# Nanobody variants against a Bdellovibrio HutD-family protein

The target was a HutD-family protein from Bdellovibrio bacteriovorus, or possibly one domain of it.

Target sequence: MIQLLKSSSYQRMPWKNGLGVTDQIDLAASEIKSSQPYAWRLSSALVAASNPFSIFEGYNRLLSVVEGDGLILNQNPLLPLQVCEFSGDDHTDCQLIGSPVRDLGLIFNPKTHRARMQFHTLPNVSESVFSLREEIQFFYVVQGKMRMAGQTAEAQDCFKLTQETQVKIQNTGSETLGYYQISLSHI

Starting nanobody: EVQLVESGGGLVQPGGSLRLSCAASDYTFNANTMGWYRQAPGKGREFVAAILRSGDIAYADSVKGRFTISRDNSKNTVYLQMNSLRAEDTAVYYCAARLSILIPGNYWGQGTQVTVSS

Co-folded model of the target and the binder:
């Protein structure tokens, strides 16, 4: 099954401290007793000021900066389009390198799921075919327009694929397509 | 080949207002992150306000509630309305644009001076 998730449909959750906003893209219910009601959550957040991350006990995180100058996480820089994996158990100081950022993040329970996040580009007027091994695939558009299964995703939109073994991605536009592939499977 | 031209700086009394403009030469202006930074004498450049590619607007804490960023896509122009100005707002204000996430760095204007003094 291939679903287009438009950014206009995301659940917007302003932070209590007023220093950011989380746009929840999708989640799955937890399968075991855990600190969160979900097994994993995919989101994109506006980080408007330096502030520490929340604790997500028993969870791992994948994070990238998709707009802005970057972040410093516990003194380690995270530049745009780099992927960082870290524990949700840890205290994580987060400082802006410069401008506010928009990030893309996956929080997942490593007892039930494994995940990976990978950035790709596709030149103008070209296509790629992916062989897919994971149960769930997300294709999040950072720049340009992605065509898949007769539908078009724009920046911040996301395709969700469930139980697909192959997909064709097309860039029929005039700019380079930049996107993240997020893959999830049960352990 | 994007050029950014700031205007609207000047001398103003504390409590006064100024409106900065930044005109861009690129018709893809509304698809890019645009923002304002400032640099006071002897200090590093600091973030002021931005309209992100997502359409979200963000402000530095020091200017929140006093400054308003906006854009007019028909004129390829971003504005910074600065109200309730204080001496600490004295700086050179720079317009910045990130045209593509795939290309590191920002394009910068030449800057416009804002001086808040009685």
């Amino acid at each position: 099954m291939i679903q287009l998730l438009k950014s206009s449909s995301y659940q917007r959750m302003p932070w209590k401290n007023g220093l950011g906003v989380t746009d929840q893209i999708d989640l799955a219910a937890s399968e075991i007793k855990s600190s969160q009601p979900y097994a994993w959550r995919l989101s994109s957040a506006l980080v408007a000021a330096s502030n520490p991350f929340s604790i997500f006990e028993g969870y791992n995180r994948l994070l990238s900066v998709v707009e802005g100058d970057g972040l410093i996480l516990n003194q380690n820089p995270l530049l745009p389009l780099q992927v960082c994996e870290f524990s949700g158990d840890d205290h994580t100081d987060c400082q802006l390198i410069g401008s506010p950022v928009r990030d893309l993040g996956l929080i997942f329970n490593p007892k039930t799921h494994r995940a990976r996040m990978q950035f790709h580009t596709l030149p103008n007027v070209s296509e790629s075919v992916f062989s897919l091994r994971e149960e769930i695939q997300f294709f999040y558009v950072v720049q340009g327009k992605m065509r898949m299964a007769g539908q078009t995703a724009e920046a911040q939109d996301c395709f969700k694929l469930t139980q697909e073994t192959q997909v064709k991605i097309q860039n029929t536009g005039s700019e380079t397509l930049g996107y993240y592939q997020i893959s999830l499977s049960h352990i | 080949e994007v050029q950014l031209v700031e205007s609207g700086g000047g001398l103003v009394q504390p409590g006064g207002s100024l409106r900065l403009s930044c005109a861009a030469s690129d018709y893809t202006f509304n698809a890019n992150t645009m923002g304002w930074y400032r640099q006071a004498p002897g200090k590093g450049r600091e973030f002021v306000a931005a309209i992100l590619r997502s359409g979200d607007i963000a402000y530095a804490d020091s200017v929140k509630g006093r400054f308003t960023i906006s854009r007019d896509n028909s004129k390829n122009t971003v504005y910074l309305q600065m109200n309730s100005l204080r001496a600490e707002d004295t700086a050179v204000y720079y317009c910045a644009a990130r045209l593509s996430i795939l290309i590191p760095g920002n394009y910068w204007g030449q800057g416009t001076q804002v001086t808040v003094s009685s």

Residues are numbered sequentially along each chain, without an antibody numbering scheme. The site spanned several strands and adjoining loops, with acidic Glu67 and Asp69, basic Arg12 and Arg102, and a largely nonpolar surface at Phe119 and Val142, beside Gln143. Every structure here, and every gain, loss or tie, was computed rather than measured. Each variant carried one edit to the nanobody and was compared with the incumbent, the best design up to then.

Variant 1. Tryptophan in place of Leu102, in CDR3, left predicted affinity about the same. Leucine had rested against the target's Phe119, Thr121, Gln143 and Thr176, and the indole added Leu177 and Gly178. However, binder Ser100 lost its hydrogen bond to target Gln143, and binder Ile101 left Val66 and Leu81, which may have offset the wider coverage.

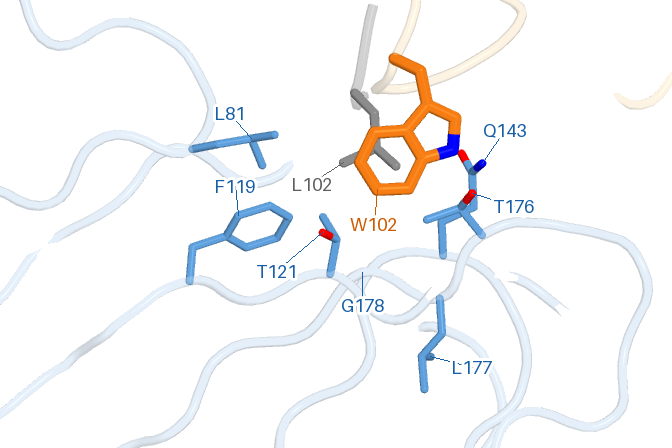
Tryptophan in place of Leu102 near Phe119, Gln143 and Thr176, with the old side chain gray, the new one orange and target residues blue. The close-ups each come from a single predicted structure, whose polar contacts are dashed; a bond that most other predictions lack is treated as absent in the text.

Variant 2. Valine in place of Leu102 also tied with the incumbent. The shorter side chain reached only target Thr176, and the Ser100 bond and Ile101's contact with Val66 were lost. In apparent compensation, Ile101 gained target Phe119 and Gly178, and binder Arg53 hydrogen-bonded to Gln143.

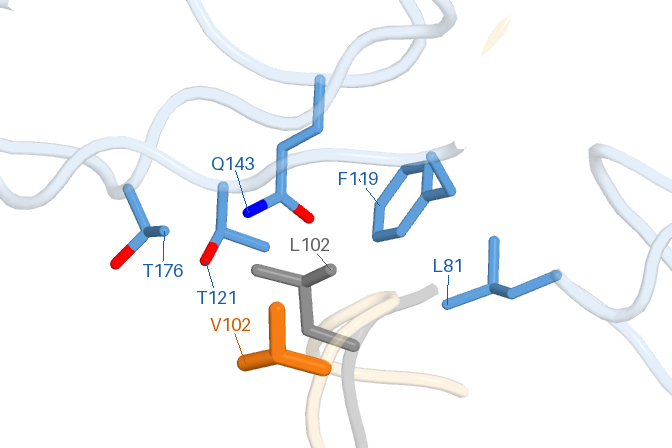
Valine in place of Leu102, with target Phe119, Thr121 and Thr176.

Variant 3. With histidine in place of Leu102, the modelled interaction got weaker. No reliable pose emerged to compare with leucine's. Since both larger and smaller hydrophobic residues had been tolerated, polarity beside target Phe119 was a likelier cause than size.

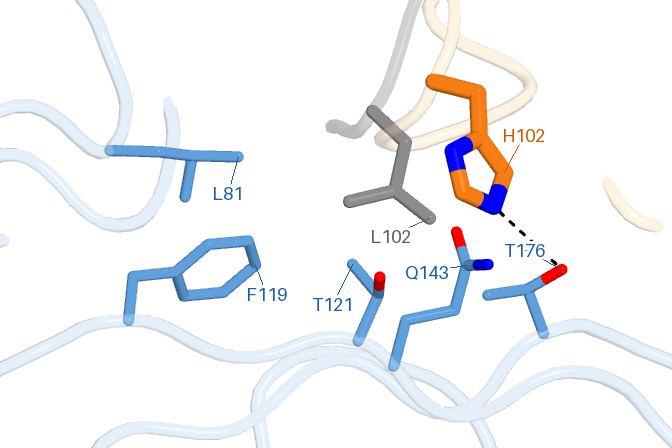
Histidine in place of Leu102, with target Phe119, Gln143 and Thr176.

Variant 4. Proline in place of Leu102 decreased predicted affinity sharply, and the binder could not be placed with confidence. Although nonpolar, proline restricts the backbone and lacks an amide hydrogen, so it may have distorted this stretch of CDR3.

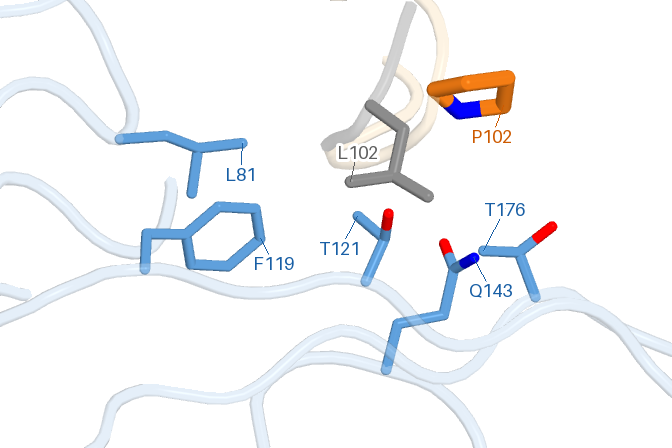
Proline in place of Leu102, with target Phe119, Thr121 and Gln143.

Variant 5. Isoleucine in place of Arg98, in CDR3, was far inferior by the score. Arginine had formed a salt bridge with target Asp69 and a hydrogen bond to the Gly68 backbone. The new pose was uncertain, but a hydrocarbon side chain could supply neither interaction.

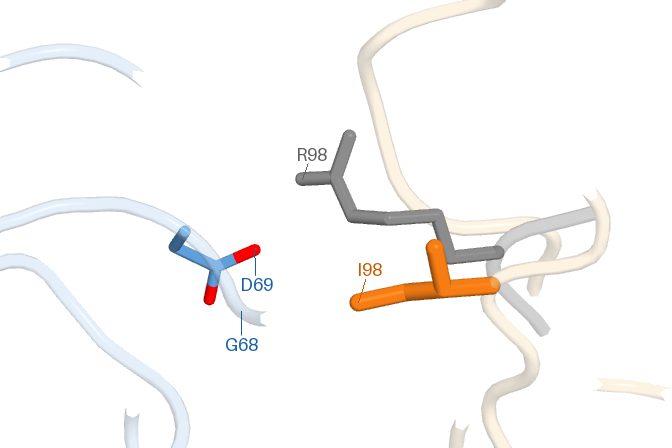
Isoleucine in place of Arg98, with target Gly68 and Asp69.

Variant 6. Tyrosine in place of Ser100, in CDR3, made no real difference to predicted affinity. Serine's hydrogen bond to target Gln143 gave way to a glancing contact, suggesting that this bond was dispensable in the starting design, which remained the incumbent.

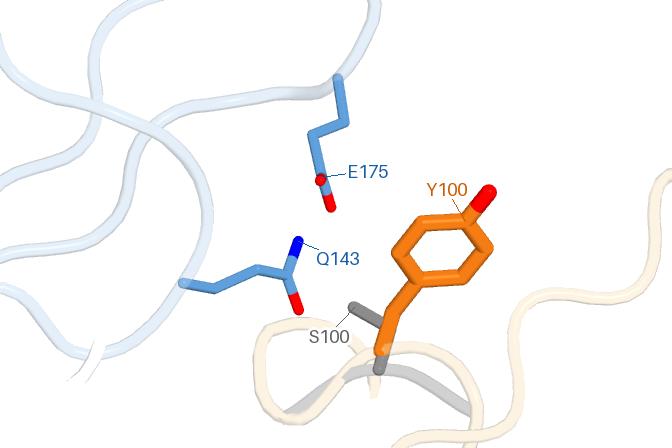
Tyrosine in place of Ser100, with target Gln143 and Glu175.

Variant 7. Leucine in place of Ile101, in CDR3, strengthened the modelled interaction and was carried forward. The residue kept target Val142 and its backbone hydrogen bond to Gln143, while exchanging Val66, Pro80 and Leu81 for Glu67. Binder Leu102 moved from Thr121 to Gly178. Branching farther from the backbone may have let the loop sit better, since the gain came without broader contact.

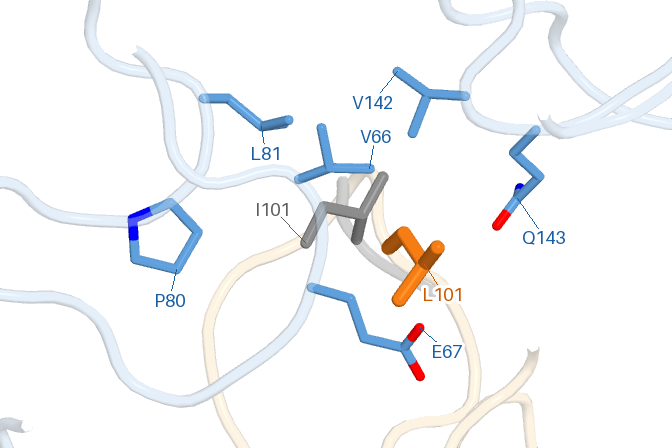
Leucine in place of Ile101, with target Val66, Glu67, Val142 and Gln143.

Variant 8. Predicted affinity fell steeply with valine in place of Ser100, and no dependable pose was found. Valine could not make serine's bond to target Gln143, but tyrosine had lost that bond harmlessly. Branching close to the backbone may have crowded the loop.

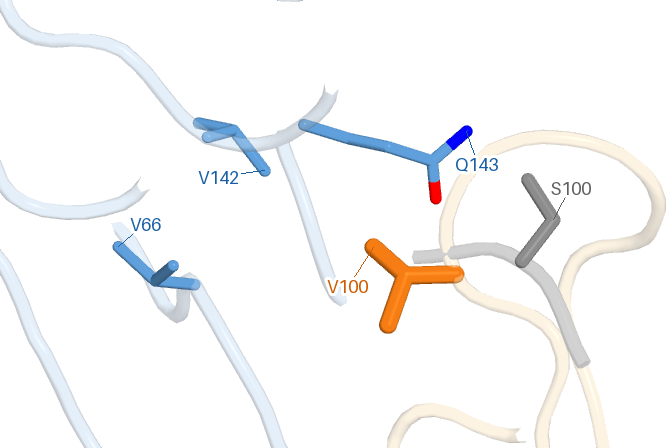
Valine in place of Ser100, laid onto the earlier design's pose, with target Val66, Val142 and Gln143.

Variant 9. Arginine in place of Ser100 made the modelled interaction much weaker. A long, charged side chain replaced the small hydroxyl that had met target Gln143, but without a trustworthy pose the cause stayed unresolved.

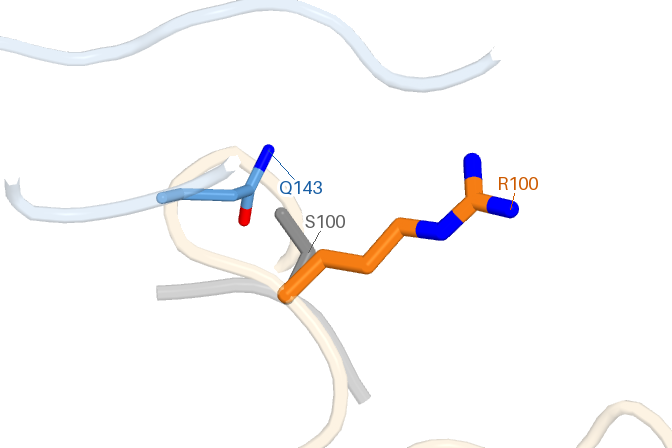
Arginine in place of Ser100, with target Gln143.

Variant 10. Phenylalanine in place of Arg53, in CDR2, increased predicted affinity, and this variant became the incumbent. The backbone hydrogen bond to target Glu67 survived, the ring settled against Ala155, and binder Ser54 added a backbone bond to Glu67. Arginine had made no salt bridge, so exchanging its charge for nonpolar contact probably sacrificed little.

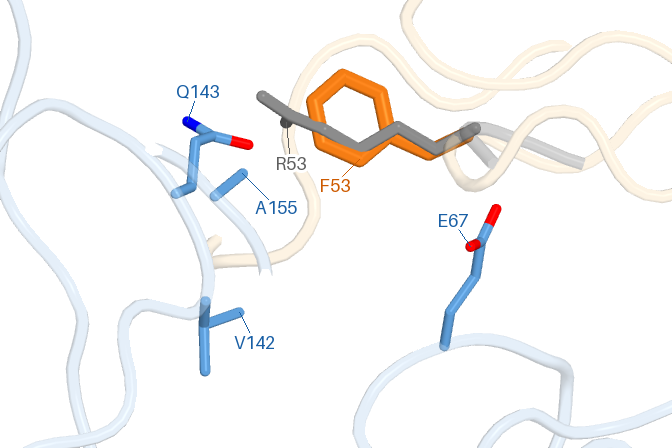
Phenylalanine in place of Arg53, with target Glu67 and Ala155.

Variant 11. Lysine in place of Arg98 was level with the incumbent by the score, so arginine stayed. In the incumbent, arginine had hydrogen-bonded to the target's Gly68 backbone, whereas lysine formed a salt bridge with Asp69. Set beside the isoleucine result, this suggested that either basic residue could serve.

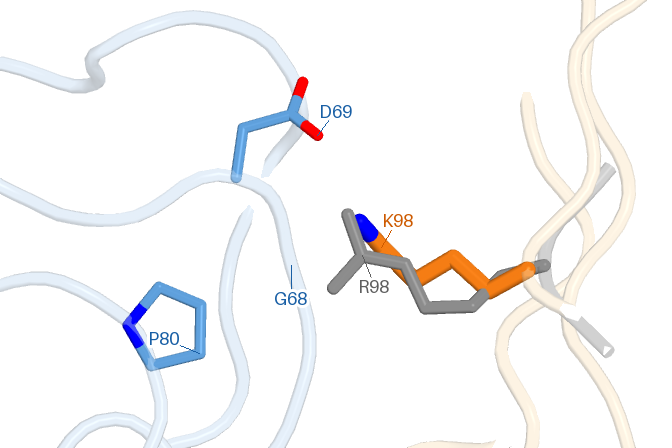
Lysine in place of Arg98, with target Gly68 and Asp69.

Variant 12. Glutamate in place of Leu101 decreased predicted affinity. The backbone bond to target Gln143 held, but leucine's packing against Val142 and Glu67 was lost, and the new carboxylate lay close to that of Glu67. Repulsion and lost packing probably outweighed a hydrogen bond gained between binder Ser54 and Glu67.

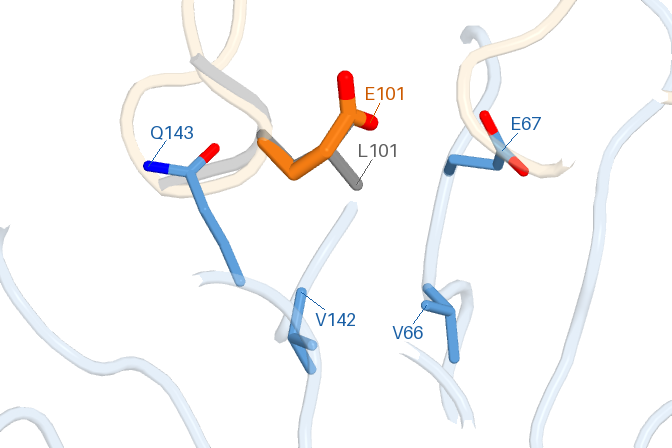
Glutamate in place of Leu101, with target Glu67, Val142 and Gln143.

Variant 13. Isoleucine in place of Asp56, in CDR2, greatly weakened the modelled interaction and left the pose uncertain. Aspartate had lain against target Leu46 and paired with Arg102. Isoleucine might have suited Leu46, so losing the salt bridge was the more plausible cause.

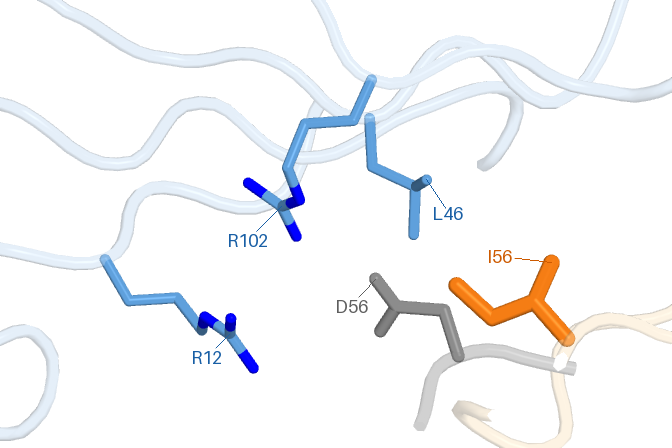
Isoleucine in place of Asp56, with target Arg12, Leu46 and Arg102.

Variant 14. Histidine in place of Ser100 was inferior by the score. It only grazed target Gln143 and Glu175, without serine's hydrogen bond. Elsewhere, binder Leu102 left Phe119 and binder Phe47 left Gly98, while Asp56 gained a salt bridge to target Arg12. The lost packing may have mattered, as tyrosine had also grazed Gln143 at no cost.

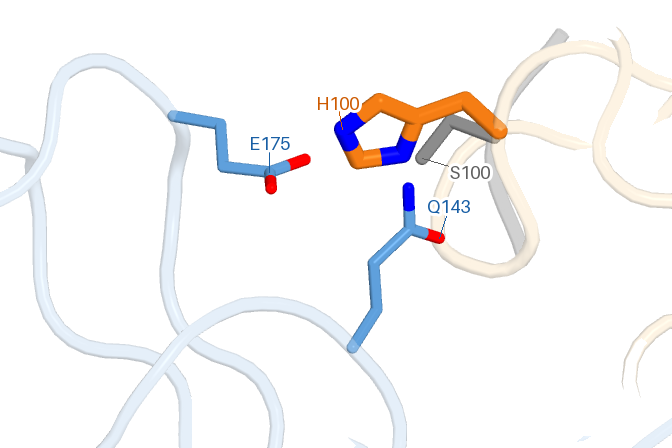
Histidine in place of Ser100, with target Gln143 and Glu175.

Variant 15. With phenylalanine in place of Leu52, in CDR2, the modelled interaction got stronger, and the edit was kept. Leucine had touched only target Glu67. The ring retained that contact and also reached Pro100 and Val101, probably covering nonpolar surface that leucine had left unused.

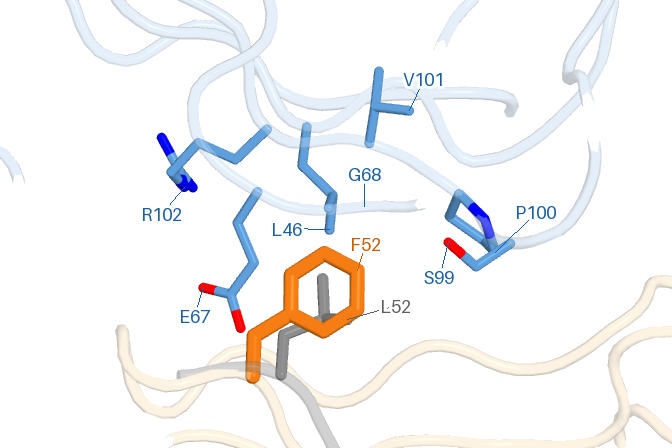
Phenylalanine in place of Leu52, with target Glu67, Pro100 and Val101.

The best design combined Phe52, Phe53 and Leu101. It was far superior to the start by the score, and its predicted interface was of moderate confidence.

Final nanobody: EVQLVESGGGLVQPGGSLRLSCAASDYTFNANTMGWYRQAPGKGREFVAAIFFSGDIAYADSVKGRFTISRDNSKNTVYLQMNSLRAEDTAVYYCAARLSLLIPGNYWGQGTQVTVSS

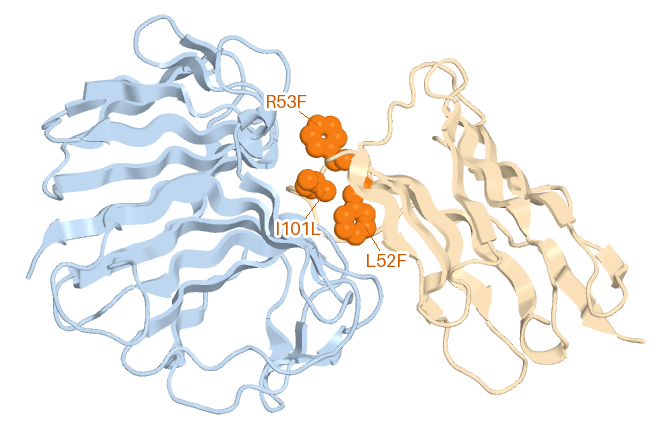
The final complex, with the target pale blue, the binder pale orange and side chains that differ from the start as orange spheres.

Overall, the predictions favored nonpolar packing supported by well-placed charges. In CDR2, that meant phenylalanine at 52 against target Pro100 and Val101, phenylalanine at 53 against Ala155, and aspartate at 56 facing target Arg102. In CDR3, they favored leucine at 101 against Val142, a hydrophobic residue at 102 near Phe119 and Thr176, and serine at 100, where only tyrosine tied. Position 98 fared best with a basic residue, although Arg98 showed no direct contact in the final model. Binder Thr33 and Tyr37 hydrogen-bonded to target Glu67 and Asp69, and Phe47 lay against Pro100, but these positions went untested. The edits to avoid, by these predictions, were isoleucine at 56 or 98, glutamate at 101, histidine or proline at 102, and valine, arginine or histidine at 100.